# Fitting an antibody to the strands and loops of RimM

How can a binder cover greasy side chains while satisfying the charges right beside them? This site on the ribosome maturation factor RimM, from Chloroflexota, poses that problem: its strands set isoleucine, valine and leucine among glutamates, next to a small polar loop. All structures and binding outcomes here are computed, not measured.

Target sequence: MGSNDLILIGKVIKTTGIDGFLIVQAYSEKSNRFIANQEFHIDNKRYIVENTKNSNKNHKVKFYDVNSLDEAKNLIGKDIMQSKAMLPNKNKDSFYHYQILDSNVLTDKGNNLGKVVEIIETGSNDVLVVRNNKEEILIPLLSGVLIKYNEKTNTLIVQLPYKI

Starting antibody Fv: VH: QVQLQQSGAELVKPGASVKLSCKASGYTSTIFFFHWVKQRPGQGLEWIGEIFTQLGITNYNQIFEGKATLTVDKSSTTAYLQLSSLTSEDSAVYYCARRDNSIYAMGYWGQGTSVTVSS VL: DIVMTQSPSSLTVTAGEKVTMTCKSSQSIFSYLRGRDRFTWYQQIPGQPPKLLIYWASTRFSGVPDRFTGSGSGTDFTLTISSVQAEDLAVYYCQNGNVKTITFGVGTKLELK

Structure prediction before any mutation:
């Protein structure tokens, strides 16, 4: 299963106005989900938010390239999906939690630390639990620790703030 | 059997500080959080904050920032709550609790420590 | 902060009756990492510390009797006690498990006639 796993997050309820705006229902009341430049999938087509006005559970959403009532009508009643890659996370370092889980971890000097088996969410710096055959290593995600992630090898490169 | 043993009741004067302890025992994992919860007489539960035992990483309820300081001694698996500049509003029972990462809930609670602030 | 609104504030019932209480969060507490709502019910018997009843909205903690059922999703959650017993007299608190800020509801008090 690649990065294309889609999560159901809402439904197109109706059109509003003549310029392509939609009323959408979010299945959770997260206010930040329908914001400009966010990508969604409806009927396996990609849609990107141009404009939005949000309320408690109903949102007025304009997608790029949906510019008329007729175009908007084609979306009524359809499920709104979002890729797991686009889901919000608490990590400010632009890495998504699910990308990090089960990744192989190397230091910047090439030492293999094992696999990420768990992420501990602390409300501040999240902590990776990295396990190999001998031990568990806790890596707090302080500034500068995450160097890069290689998607092809599922490998996370880290720089440890202390010697091992 | 997981157990949390809290320190004894405190009778203190306004303006003083107090440090409460919570010792955890009977567990197989060291990867968990201590939480602290305040309950004033006849009132509900108020979350103070949490501390991750292994690394000492803290997270506070904003209204307790400056009032509460959380620390942990990993070697004895004991968490501490320090309350400063005590007032009558700080008179309450203070609970410690353990949250394991796997269940995302406070599964085990101490017996509570009563703090009474009086002149 | 996430406000947890419990209803009703109190219930007076006869032993053996079915009891239902609700808790609404002011915003979603769904964890996409875990695929579940970070929603918890606690029981506090007078004079005792709280005890965990239900976590992940519907999972009973070890030792919790089958008569306790948690349900709901999104922002609306329900605790049901299928046949109330004397030992169930307590205040029931809901809690959001938001990583940044944890908040409790004000509680629902359960009493017997």

Numbering is sequential along each chain. Antibody residues carry VH or VL, and unprefixed residues belong to RimM. Each design is made from and compared with the template, the best design so far.

## 1. VH F52->E and VH N101->I

Should this pair be considered a gain-of-binding variant? No, it is predicted to lose binding.

In the template, VH F52 (CDR-H2) rests against I120 and L138, while VH N101 (CDR-H3) hydrogen-bonds to E118 and touches I120. The variant cannot be placed reliably. A charge facing hydrocarbon and a lost hydrogen bond are both plausible costs.

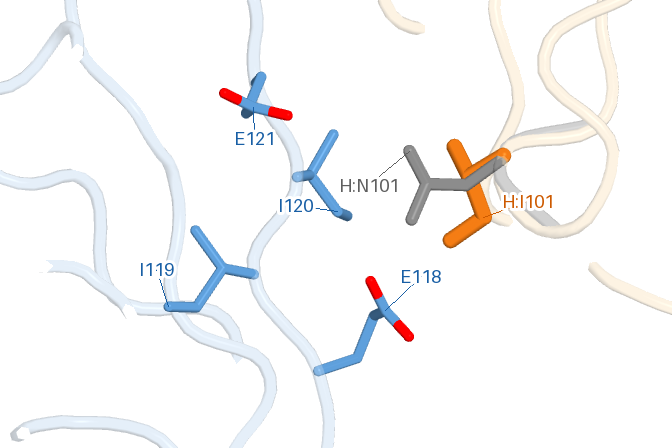
VH N101->I laid onto the earlier pose near E118 and I120, with the old side chain gray, the new one orange and target residues blue. These views use one predicted model apiece and draw its polar contacts as dashes; some don't hold up in repeat predictions, and the text doesn't count them.

## 2. VL Y32->R and VL R38->K

What's the verdict on these CDR-L1 edits? Neutral: predicted binding is about the same, and the template stays.

VL Y32 has no lasting contact, and arginine only grazes N37 and M86. Lysine preserves the salt bridge from VL R38 to E121, so either cation seems to serve.

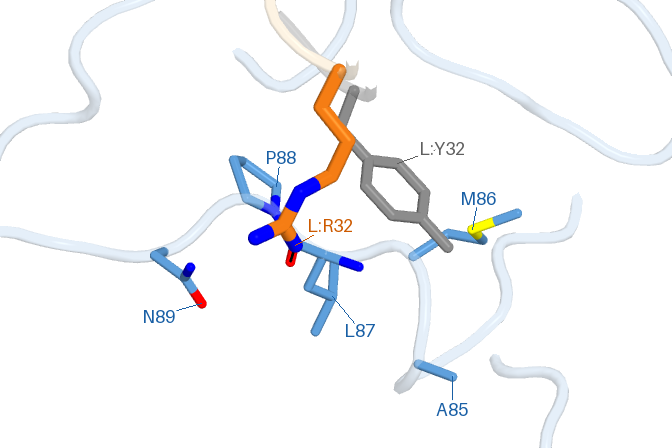
VL Y32->R near M86, L87 and P88.

## 3. VH N59->S and VL L33->N

Does this variant hold on to the target more tightly? Seemingly yes, in the prediction, and it becomes the template.

VH N59 (CDR-H2) only brushes T122 and G123, whereas serine settles against G123. VL L33 (CDR-L1) leans on H97 and E121, whereas asparagine hydrogen-bonds to H97. New hydrogen bonds also join VH E50 to the G123 backbone and the VH T58 backbone to S124. The smaller serine may let the loop approach, though either edit could drive the gain.

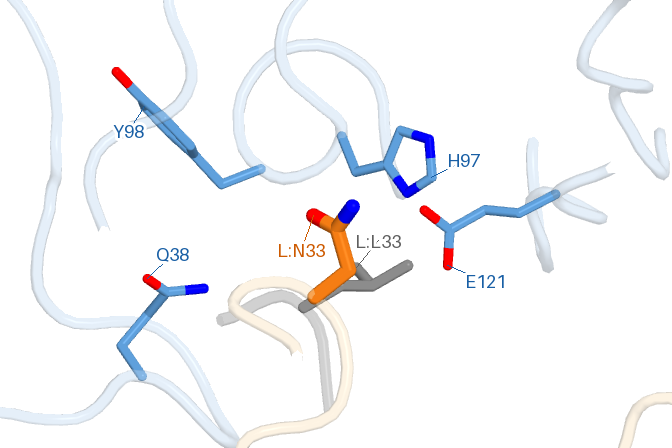
VL L33->N near Q38, H97 and E121.

## 4. VH L55->V and VL Y32->G

Do these edits make a gain-of-binding variant? No, binding is expected to weaken.

VH L55 (CDR-H2) covers V127, L138 and P140, but the shorter valine hardly reaches V127. In this template, VL Y32 touches M86 and P88, and its backbone hydrogen-bonds to Q38. Glycine keeps none of this, and the binder shifts. Either loss could matter.

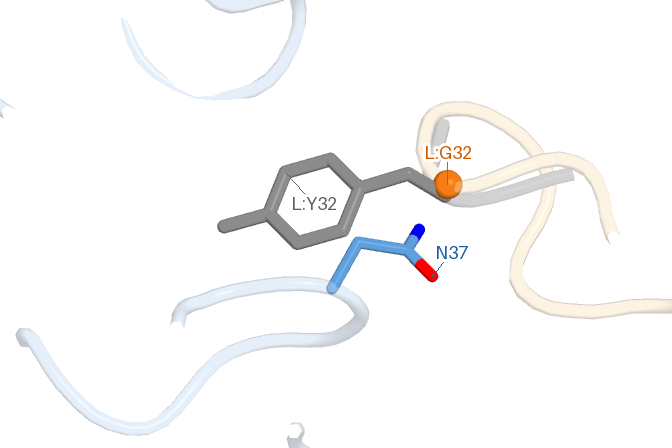
VL Y32->G near N37.

## 5. VH F52->I and VH S59->Q

What's the verdict here? Unfavourable, with much weaker predicted binding.

The VH F52 ring spans I120, V127 and L138, while isoleucine just skims V127. Glutamine keeps serine's contact with G123 and adds a hydrogen bond to its backbone, but the binder moves and VH T58 loses S124. Hydrophobicity alone probably cannot replace the ring's shape, although glutamine's bulk may share the blame.

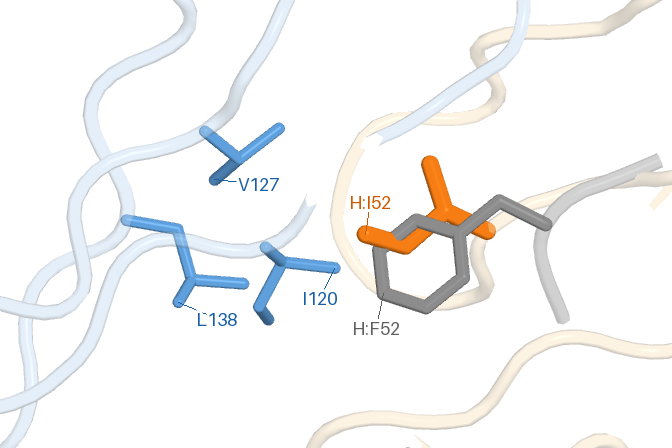
VH F52->I near I120, V127 and L138.

## 6. VL R36->V and VL K100->H

Does this variant grip more tightly? Seemingly not; its modelled grip loosens.

Valine gives up the faint contacts of VL R36 (CDR-L1) with I48 and Y64. Histidine turns a glancing contact between VL K100 (CDR-L3) and G123 into packing and a backbone hydrogen bond. Yet the binder shifts, parting VL Y32 from M86 and VL V99 from E121, which may outweigh the new bond.

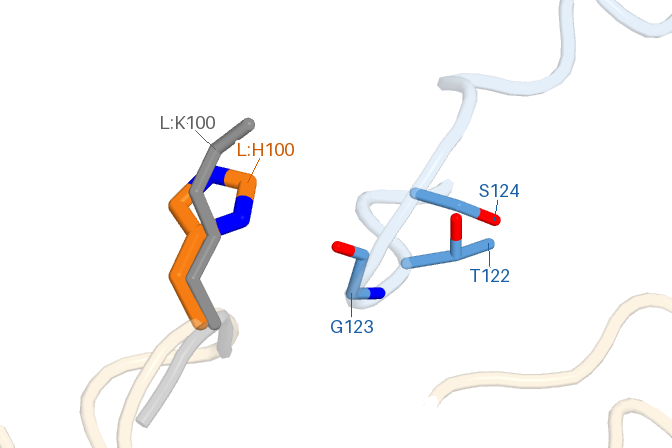
VL K100->H near T122, G123 and S124.

## 7. VL V99->P

Should this be considered a gain-of-binding edit? No, predicted binding is about unchanged, so the template stays.

Valine, in CDR-L3, lies against E121 and T122, and proline touches them only lightly. VH R99 and VH N101 gain hydrogen bonds to the backbones of E121 and I119, while VL N33 loses its bond to H97. The exchanges apparently balance.

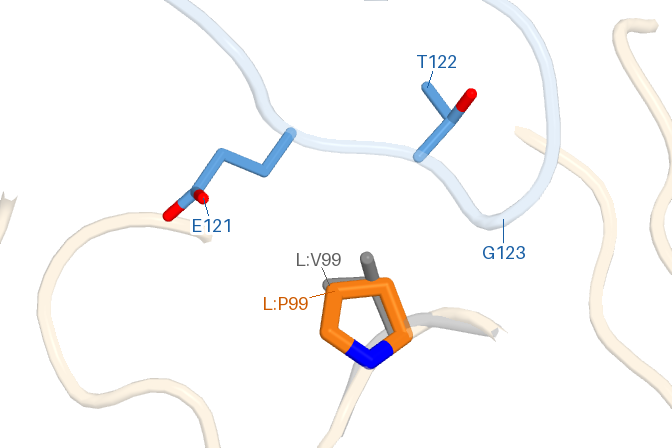
VL V99->P near E121, T122 and G123.

## 8. VH F52->Y and VL F30->A

What's the verdict on this pair? Unfavourable: computed binding falls sharply.

No dependable complex emerges. Tyrosine adds a hydroxyl to the ring facing I120, V127 and L138, where it may lack room or a partner. Alanine also removes the ring that VL F30 (CDR-L1) lays against R46, so the cause is uncertain.

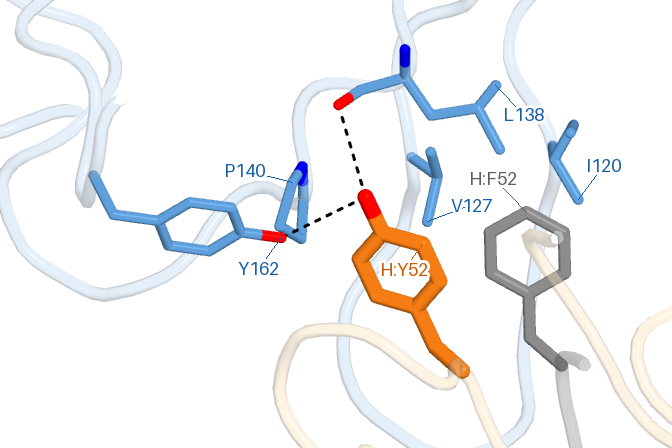
VH F52->Y near I120, V127 and L138.

## 9. VL G35->T

Does this variant hold on more tightly? Seemingly not; its predicted grip slackens.

Glycine, in CDR-L1, passes lightly by N37, R46 and I48, while threonine grazes only I48. The binder slides, and VH I31, VH F33 and VH F52 all leave I120, despite new contacts with L138, Y162 and V127. Perhaps this loop needs a backbone shape that a branched residue resists.

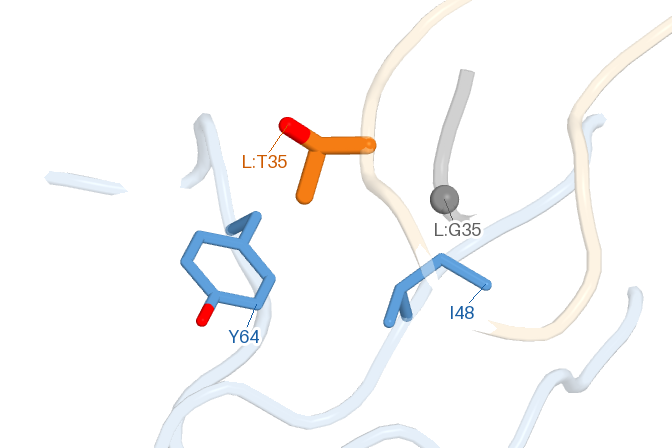
VL G35->T near I48 and Y64.

## 10. VH E50->L

Should this count as a gain-of-binding variant? No, it is predicted to lose a great deal of binding.

Glutamate, in CDR-H2, hydrogen-bonds to the G123 backbone. Leucine cannot do so and merely brushes T122, and the antibody docks differently. This lone edit suggests that the carboxylate helps fix the binder's orientation.

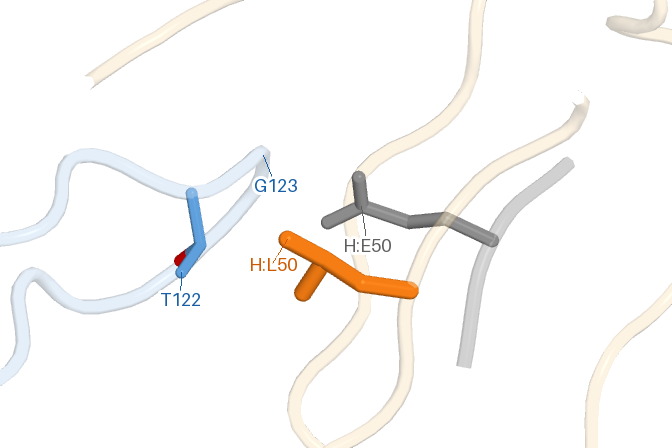
VH E50->L near T122 and G123.

## 11. VH F52->Y and VH L55->P

What's the verdict on these CDR-H2 edits? Unfavourable, with far weaker binding expected.

The original pair covers I120, V127, L138 and P140, and the variant has no trustworthy placement. Proline shortens the side chain and may distort the loop. Tyrosine appears in two large losses, which makes it suspect, though neither design tests it alone.

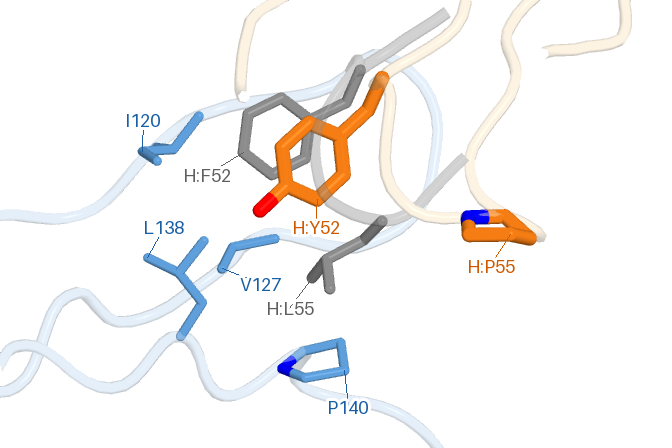
VH F52->Y and VH L55->P laid onto the earlier pose near I120, V127, L138 and P140.

## 12. VL R38->Y and VL V99->Q

Does this variant cling more tightly? Seemingly not; its modelled grip stays similar, and the template stands.

Tyrosine replaces the salt bridge to E121 with a hydrogen bond, and glutamine keeps valine's contacts with E121 and T122. VH R99 and VH Y104 gain hydrogen bonds to the E121 backbone. With that support, a neutral donor seems enough.

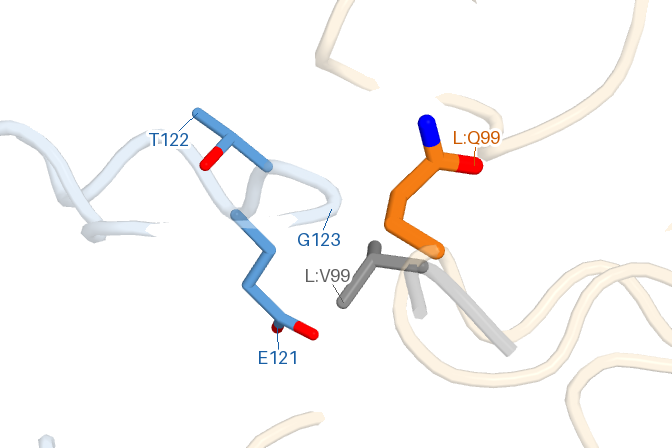
VL V99->Q near E121, T122 and G123.

## 13. VH I31->K

Should this be considered a gain-of-binding variant? Yes, it gains predicted binding and becomes the template.

Isoleucine, in CDR-H1, simply rests on I120. Lysine keeps that contact and forms salt bridges with E118 and E136, its hydrocarbon stem and charged tip suiting this mixed surface. The bridges apparently outweigh the nearby positive charge of R131 and a shift that separates VL Y32 from M86.

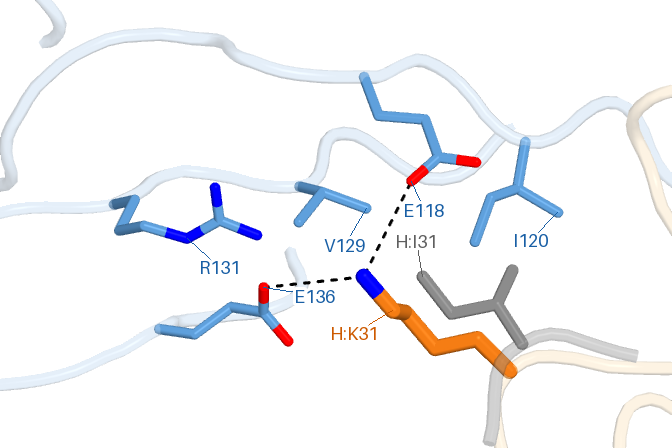
VH I31->K near E118, I120, R131 and E136.

## 14. VL Y32->G

What's the verdict on this edit alone? Neutral: computed binding hardly changes, and the template is kept.

The binder moves somewhat, but neither residue holds a persistent contact. This hints that VH L55->V caused the loss in design 4, although the tyrosine had contacts to lose in that earlier template.

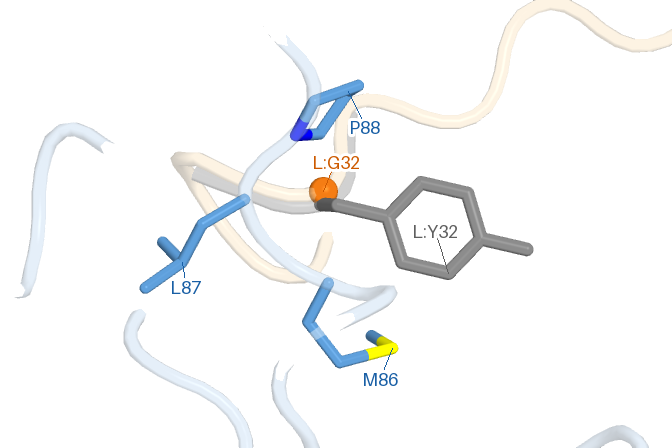
VL Y32->G near M86, L87 and P88.

## 15. VH Q54->A and VL T101->L

Does this variant hold the target more tightly? Seemingly yes, by prediction, so it becomes the template.

VH Q54 (CDR-H2) lies against L138, which alanine scarcely reaches. Neither threonine nor leucine at VL 101 (CDR-L3) engages RimM steadily. The binder shifts, and VL V99 leaves T122. These contacts do not explain the gain, and neither edit can be credited alone.

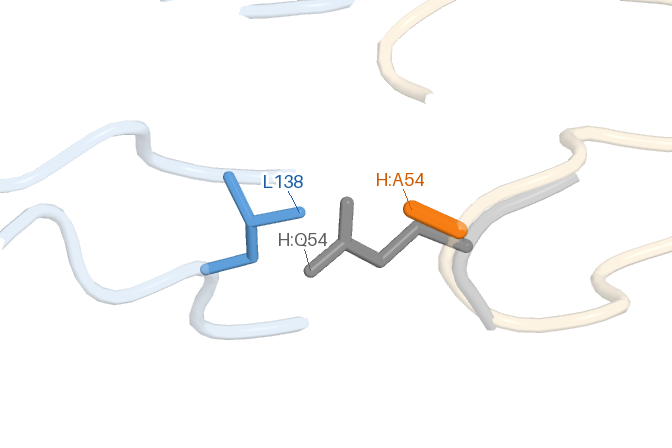
VH Q54->A near L138.

## What RimM wants from a binder

Design 15 is the best overall, carrying VH I31->K, VH Q54->A, VH N59->S, VL L33->N and VL T101->L. Its predicted binding is far better than the starting antibody's, with moderate confidence in the modelled interface.

Final sequence: VH: QVQLQQSGAELVKPGASVKLSCKASGYTSTKFFFHWVKQRPGQGLEWIGEIFTALGITSYNQIFEGKATLTVDKSSTTAYLQLSSLTSEDSAVYYCARRDNSIYAMGYWGQGTSVTVSS VL: DIVMTQSPSSLTVTAGEKVTMTCKSSQSIFSYNRGRDRFTWYQQIPGQPPKLLIYWASTRFSGVPDRFTGSGSGTDFTLTISSVQAEDLAVYYCQNGNVKLITFGVGTKLELK

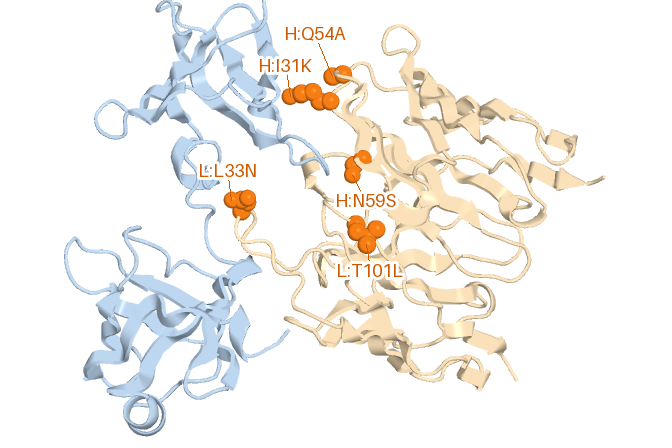
The whole final complex, with RimM pale blue, the antibody pale orange and side chains that differ from the start as orange spheres.

The predictions favour a hydrophobic centre with polar partners around it. VH F33, VH F52 and VH L55 cover I120, T122, V127, L138 and P140, apparently best served by aromatic rings and a full-length leucine. Beside them, a long cation at VH 31 reaches E118 and E136, while VH N101 hydrogen-bonds to E118.

The loop at G123 and S124 is held by the VH E50 carboxylate, the VH T58 backbone and a small serine at VH 59. E121 takes hydrogen-bond donors, charged or neutral, at VH 104 and VL 38, and H97 pairs with asparagine at VL 33.

The predictions argue against leucine at VH 50 and threonine at VL 35. They also discourage replacing VH F52 or shortening VH L55, though that evidence comes from paired edits. An extra hydrogen bond seems of little value if the binder gives up established contacts to make it.